# A helical minibinder against Direct IAP-binding protein with low pI

The starting design was an 89-residue minibinder that laid two helices against its target, Direct IAP-binding protein with low pI from Teleostei.

Target sequence: GAGFCAIPFKQADQLTHDSLIKRAASLVTDSSTSFLSQATLALIDATTDYSKAVHTLIALQKRYLDALGKLSAAEEDTIWQVIIGQRAEVNDRRDECARFESTWVSAAKLCETAAEAAYVSGAEHASITMRTNMQVAQAQVDEARKLSAEAERKLAESKVMEVERMSQYVTSLENKDEEEVPEAYLRED

Starting design: MSKSKKEKRKELKKKILKLVKEFVKLYKKAVEEGNIPVDFDDSDLQKDFLKIALKAMRVKSDDDIDELEKAAKALSKILDKFKKKLKKQ

Co-folded model of the target and the binder:
Amino acid sequence: GAGFCAIPFKQADQLTHDSLIKRAASLVTDSSTSFLSQATLALIDATTDYSKAVHTLIALQKRYLDALGKLSAAEEDTIWQVIIGQRAEVNDRRDECARFESTWVSAAKLCETAAEAAYVSGAEHASITMRTNMQVAQAQVDEARKLSAEAERKLAESKVMEVERMSQYVTSLENKDEEEVPEAYLRED
Amino acid sequence: MSKSKKEKRKELKKKILKLVKEFVKLYKKAVEEGNIPVDFDDSDLQKDFLKIALKAMRVKSDDDIDELEKAAKALSKILDKFKKKLKKQ
């Protein structure tokens, strides 16, 4: 007896509702992770640009304060205009940070929801992987926030120095205005 | 005799210096308390105050007493706005 006695191995792509929902939930985690990754990069870049702009402003203010009393009125006005322009740049970078912070918060909230949906749908590996990515993204954002906070602290200290040095200079101008003219200067014919 | 004009100029400059010192005192306090608001970090308010004060203290002519009076009034107004912003914190 012959036998073709083949034991059939059933290989089936199961297209059940459960398997299709699980696959869809996993795809949502992929898209959500990509959104979070891009929002994270944007926020880090914006925060770095803000920090650079702040340090440039601090350097400009320091150079101006060091040159007080040594510049013509025209030179002082020129430096003031550069400082004003850099303050506007700092404000623009701060606004950009706020915009990407809002985007990042939205991305993080979406990822949290997607991770939960993936878990309850049976895509537990995708859920765990995304939560790990969320933790890494959070750590990167926290480090960027530390850099931004340090830049803001240094800017505040620089502003205090500016007002103190300007107050001293303004006071010296009153004293200079009230100085007596030496007798040698009064004897020109 | 232009002595009263010179004395008015000196009086106005002392008033302006008092406003500057008060601004510096309040600003330093706000920094120490960590209470510098985003809208107070408005560079226009701080810029206007410092530039007006500096320009006023460079006045050397008795003919420009009106400019000193306008500066003192403007500095008082800016200082009042600053105080109000600090209280909103």

All structures and binding effects described here were computed, not measured.

Binder helix 1 followed a long target helix, setting Leu17, Val20, Val24, Tyr27 and Val31 along the stretch from target Ala156 to Glu174. From binder helix 2, Leu50, Leu54 and Met57 covered the area around target Met166, Tyr169 and Leu173. Salt bridges surrounded this packing, including those from binder Arg9 and Lys13 to target Asp177, binder Lys51 to target Asp77, and binder Arg58 to target Glu76. Each design was made from the running best, initially this one.

## Along the long target helix

The binder bearing Leu54→Phe + Arg58→Tyr was predicted to underperform the running best. Phe54 lay against target Met166 and Tyr169 as leucine had, but Tyr58 only grazed that tyrosine, and the binder shifted. An uncharged ring could not replace the salt bridge to target Glu76, a plausible cost, although the extra bulk at position 54 may also have mattered.

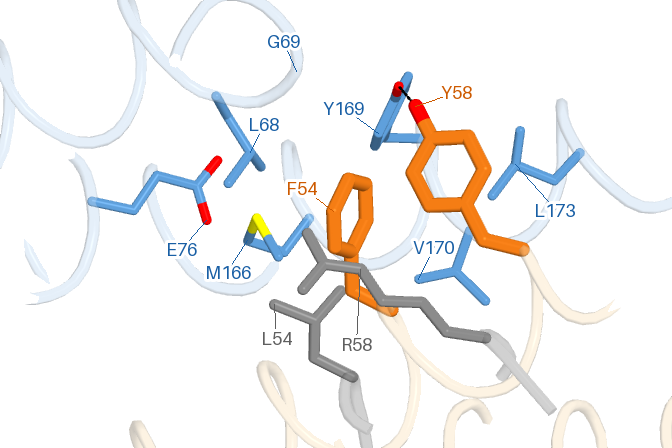
Leu54→Phe + Arg58→Tyr near target Glu76, Met166 and Tyr169, with old side chains in gray, new ones in orange and target residues in blue. Here and below, any dashes link polar atoms that lie close in one sampled model; some don't hold up in repeat predictions, and the text doesn't count them.

After Tyr27→Phe, the binder was predicted to bind tighter. The ring still rested on target Lys159 and Val163, while binder Asp44 gained contact with target Arg87 and binder Leu54 with target Val170. The edit removed only a hydroxyl, suggesting that a plain ring better suited the nonpolar surface of a valine and a lysine's carbon chain. This design became the running best.

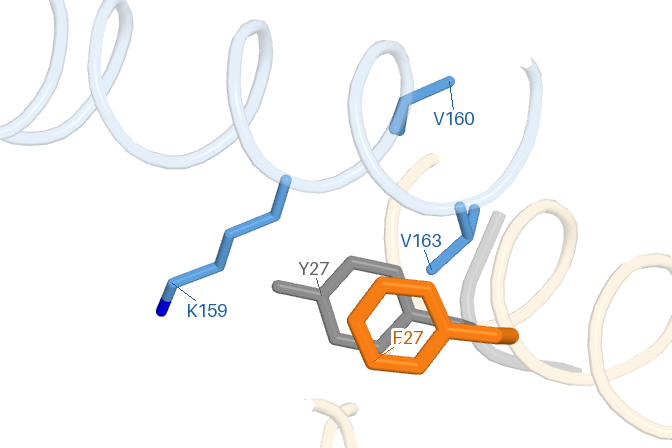
Tyr27→Phe beside target Lys159, Val160 and Val163.

In the modelled complex, Leu50→Asn was an affinity-reducing change. Leucine had touched target Glu162, Val163 and Met166, whereas asparagine kept only Met166. The binder moved, picking up some contacts but losing others, including the salt bridge from its Asp41 to target Lys159. A small polar amide probably covered this largely greasy patch poorly.

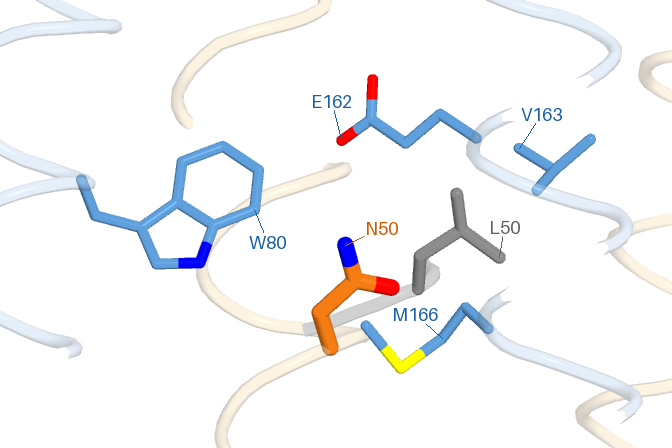
Leu50→Asn among target Trp80, Glu162, Val163 and Met166.

## Helix 3 and the packing faces of helices 1 and 2

Under Ala72→Lys, computed affinity for the target held steady. This position on binder helix 3 made no lasting contact with the target with either side chain, consistent with the new charge making little difference. The edit was not kept.

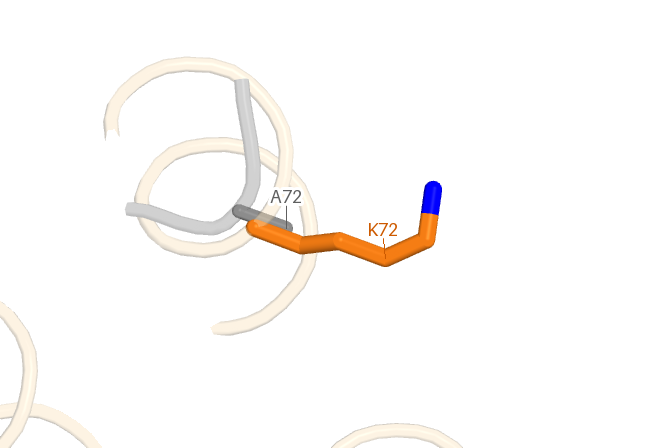
Ala72→Lys, with no target residue near enough to draw.

The binder bearing Lys47→Ser + Leu50→Asn + Leu54→Ile fell behind the running best in the predictions. Ser47 hydrogen-bonded to target Trp80 but gave up lysine's salt bridge to target Glu162. Asn50 again touched only target Met166, Ile54 lost target Val170, and the binder settled differently. Asn50 had already been unfavorable alone, so the result said little about the other two edits.

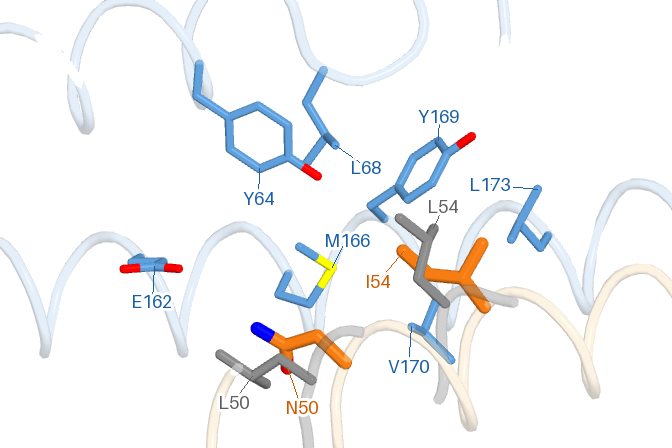
Leu50→Asn + Leu54→Ile near target Glu162, Met166, Tyr169 and Val170.

After Ser43→His + Leu54→Ile, the binder was expected to bind more loosely. His43 lost serine's faint contact with target Arg87. Ile54 kept target Tyr169 but exchanged Met166 and Val170 for Leu173, and the salt bridges from binder Asp42 to target Arg94 and binder Lys47 to target Glu162 disappeared. Either edit could have been responsible.

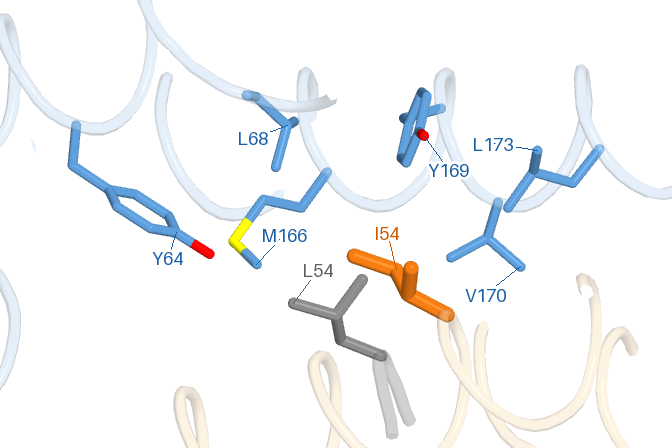
Leu54→Ile beside target Met166, Tyr169, Val170 and Leu173.

For the modelled complex, Lys10→Leu + Leu17→Lys + Arg58→Met was a strongly affinity-reducing change. Leu10 merely brushed target Asp177. Lys17 formed a salt bridge with target Glu174 but no longer covered target Val170, while Met58 gave up the bridge to target Glu76, and the binder shifted. The new ion pair apparently could not make up for lost hydrophobic packing and lost bridges, though no edit was isolated.

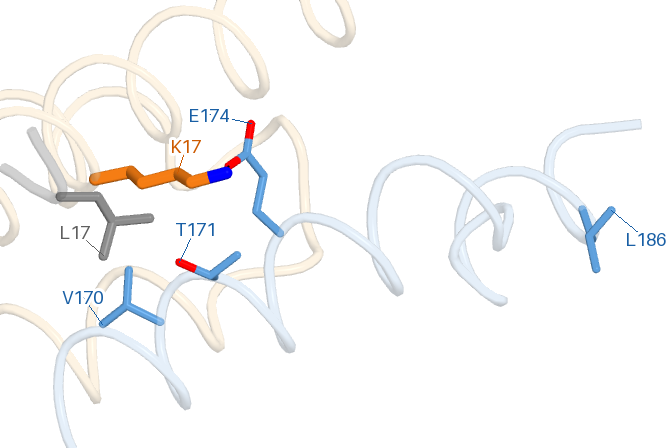
Leu17→Lys facing target Val170, Thr171 and Glu174.

## The binder's loop and helix 2

Under Ile36→Val + Val38→Gly + Ser43→His, predicted affinity went down. None of these positions had a firm hold on the target before or after, although binder Leu50 lost contact with target Glu162. The contacts did not explain the result well. Glycine may have loosened the loop, or His43 may have been unfavorable.

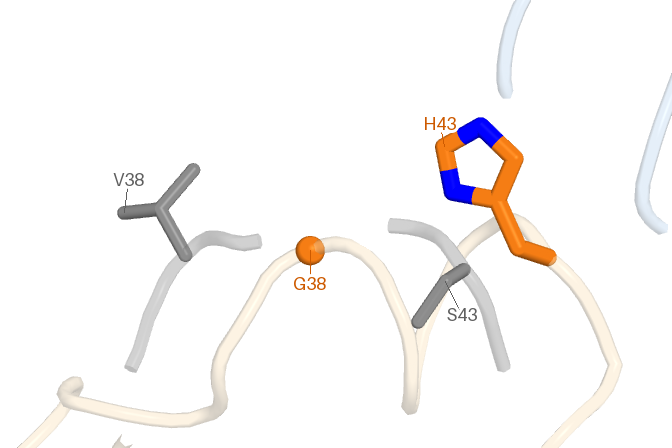
Val38→Gly + Ser43→His, with no target residue within drawing range.

The binder bearing Phe40→Leu + Lys47→Ser was predicted to outperform the running best. Leu40 reached target Arg94, whereas phenylalanine had made no lasting contact. Lys47 had lain along target Trp80, Ile83 and Arg87 and formed a salt bridge with Glu162; serine instead hydrogen-bonded to that glutamate. Binder Asp48 also gained a salt bridge to target Arg87. Removing a long cationic side chain beside that arginine may have helped, but the two edits could not be separated. Both were carried forward.

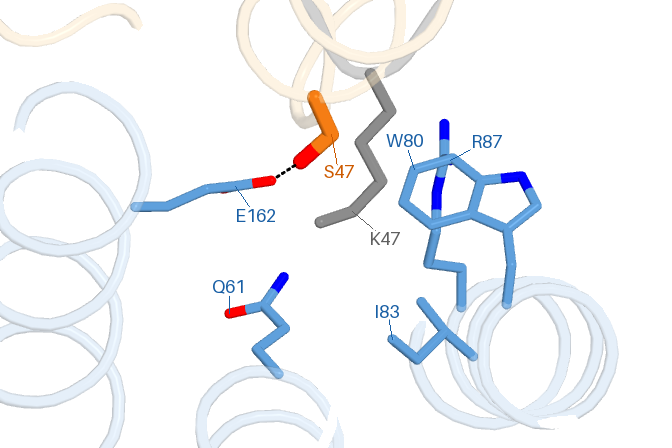
Lys47→Ser among target Trp80, Ile83, Arg87 and Glu162.

After Arg9→Tyr + Ser47→Tyr + Arg58→Phe, the binder was expected to bind far more loosely. Losing the arginines removed salt bridges to target Asp177 and Glu76. Tyr47 left target Glu162 to lie against Tyr64 and Trp80 and hydrogen-bond to Glu76, while Phe58 met target Leu173, Val181 and Pro182. The binder moved, and its Lys13 also lost the bridge to target Asp177. The new aromatic contacts seemed a poor exchange for the polar network.

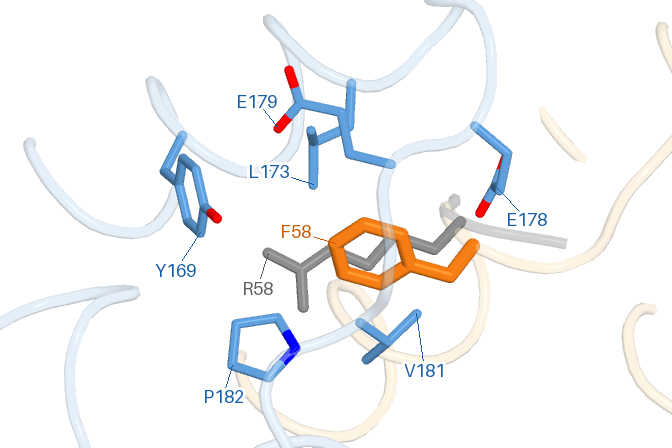
Arg58→Phe near target Tyr169, Leu173, Val181 and Pro182, with the old binder laid onto the new pose.

In the computed complex, Asp44→Asn was an affinity-neutral change. The side chain stayed against target Arg87, with a hydrogen bond replacing the salt bridge. A neutral polar partner seemed sufficient here, perhaps because binder Asp48 also paired with that arginine. The running best retained Asp44.

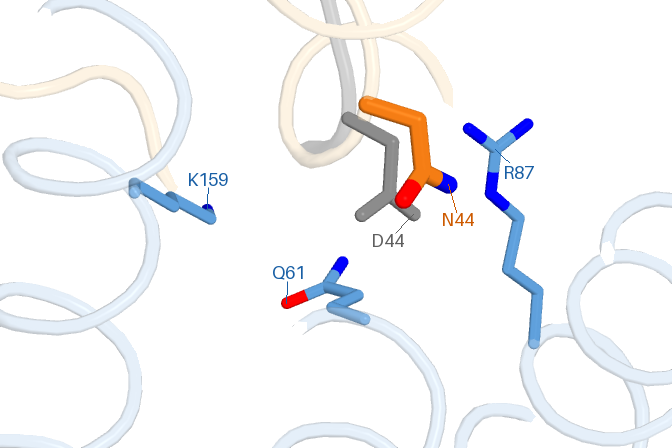
Asp44→Asn near target Gln61, Arg87 and Lys159.

## Around target Met166 and Trp80, and the binder's periphery

Under Leu50→Asn + Ala53→Pro, modelled affinity fell. Asn50 hydrogen-bonded to target Glu162 and touched Trp80 and Met166, but lost leucine's contacts with target Val163 and Ser167 as the binder shifted. Even with a polar partner, asparagine seemed a poor substitute. Pro53, like alanine, only grazed target Val170, but proline lacks a backbone NH and may have disturbed helix 2.

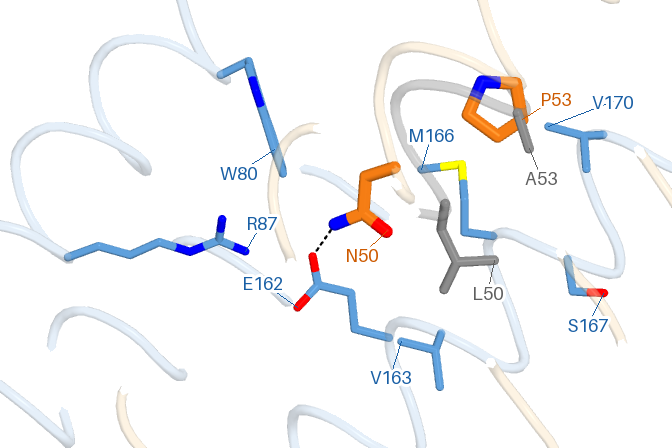
Leu50→Asn + Ala53→Pro near target Trp80, Glu162, Val163, Met166 and Val170.

The binder bearing Pro37→Glu + Asp42→Leu + Leu54→Ile outperformed the running best in the predictions. Binder positions 37 and 42 had no steady target partner before or after. Ile54 kept target Met166 and Tyr169 and exchanged Val170 for the loop residue Leu68. Elsewhere, binder Phe23, Val38 and Leu40 gained contacts with target Val163, Glu152 and Val90, respectively. Ile54 had also appeared in two less favorable designs, so its effect may have depended on context, or the gain may have come from changes around the binder's loop. All three edits were kept.

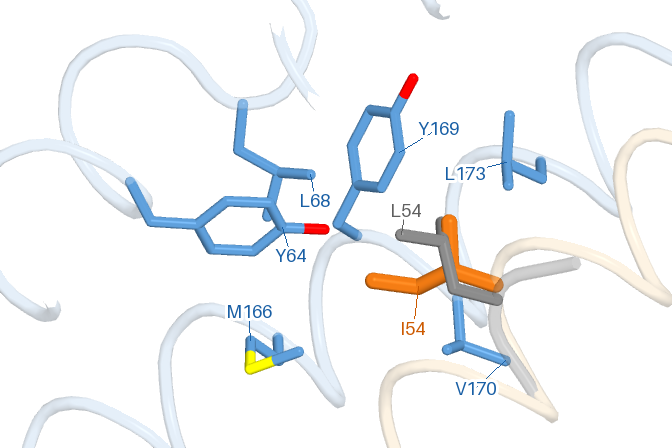
Leu54→Ile among target Leu68, Met166, Tyr169 and Val170.

After Asp41→Asn + Lys51→Gly, the binder was predicted to bind more loosely. Position 41 only skimmed target Arg94 in either form. Lys51, however, had hydrogen-bonded to target Tyr64, paired with Asp77 and lain against Trp80, whereas glycine scarcely reached target Trp80 and Met166. Losing that side chain, along with glycine's low helix propensity, was the likelier cause.

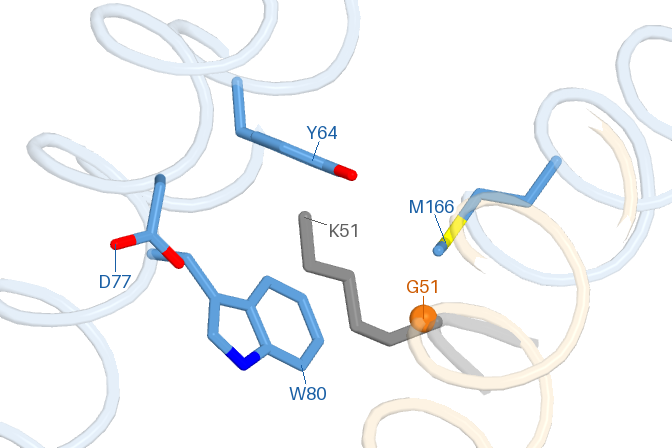
Lys51→Gly beside target Tyr64, Asp77, Trp80 and Met166.

For the modelled complex, Ser2→Lys was an affinity-neutral change. This position at the start of binder helix 1 had no lasting target contact with either residue, and the edit was not retained.

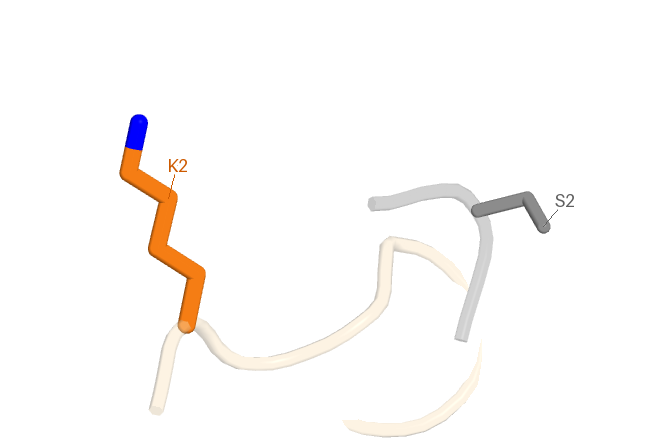
Ser2→Lys, with the old binder laid onto the new pose and no target residue close enough to draw.

## The interface as a whole

The best design overall carried Tyr27→Phe + Pro37→Glu + Phe40→Leu + Asp42→Leu + Lys47→Ser + Leu54→Ile. It was predicted to bind far better than the starting design, and its interface was modelled with confidence.

Final design: MSKSKKEKRKELKKKILKLVKEFVKLFKKAVEEGNIEVDLDLSDLQSDFLKIAIKAMRVKSDDDIDELEKAAKALSKILDKFKKKLKKQ

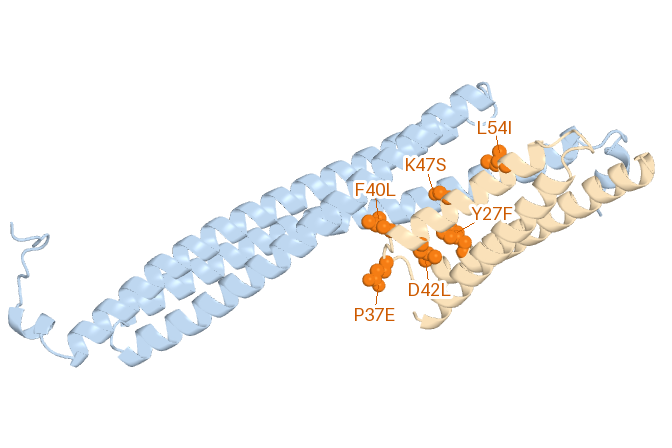
The final complex, with the target in pale blue, the binder in pale orange and side chains that differ from the start as orange spheres.

The predictions favored hydrophobic cover along the long target helix: binder Phe27 over target Lys159, Val160 and Val163, binder Leu50 over target Val163 and Met166, and binder Leu17 on target Val170. Single edits supported the first two directly. Binder position 54 met target Met166 and Tyr169 with an aliphatic side chain, though no design isolated the choice between leucine and isoleucine. Leu40 beside target Val90 and Arg94 was favored together with a small, polar Ser47 beside target Glu162.

Around that core, the favored designs matched the target's charges. Binder Arg9 and Lys13 met target Asp177, binder Lys51 met target Asp77, and binder Arg58 met target Glu76. Binder Asp44 and Asp48 faced target Arg87, with an amide tolerated at position 44.

The predictions argued against asparagine at binder position 50. On the weaker evidence of combined edits, they also argued against replacing the bridging arginines with aromatic or nonpolar residues, putting lysine at 17 or histidine at 43, and introducing glycine or proline into helix 2. Adding lysine at positions that did not touch the target brought no predicted gain.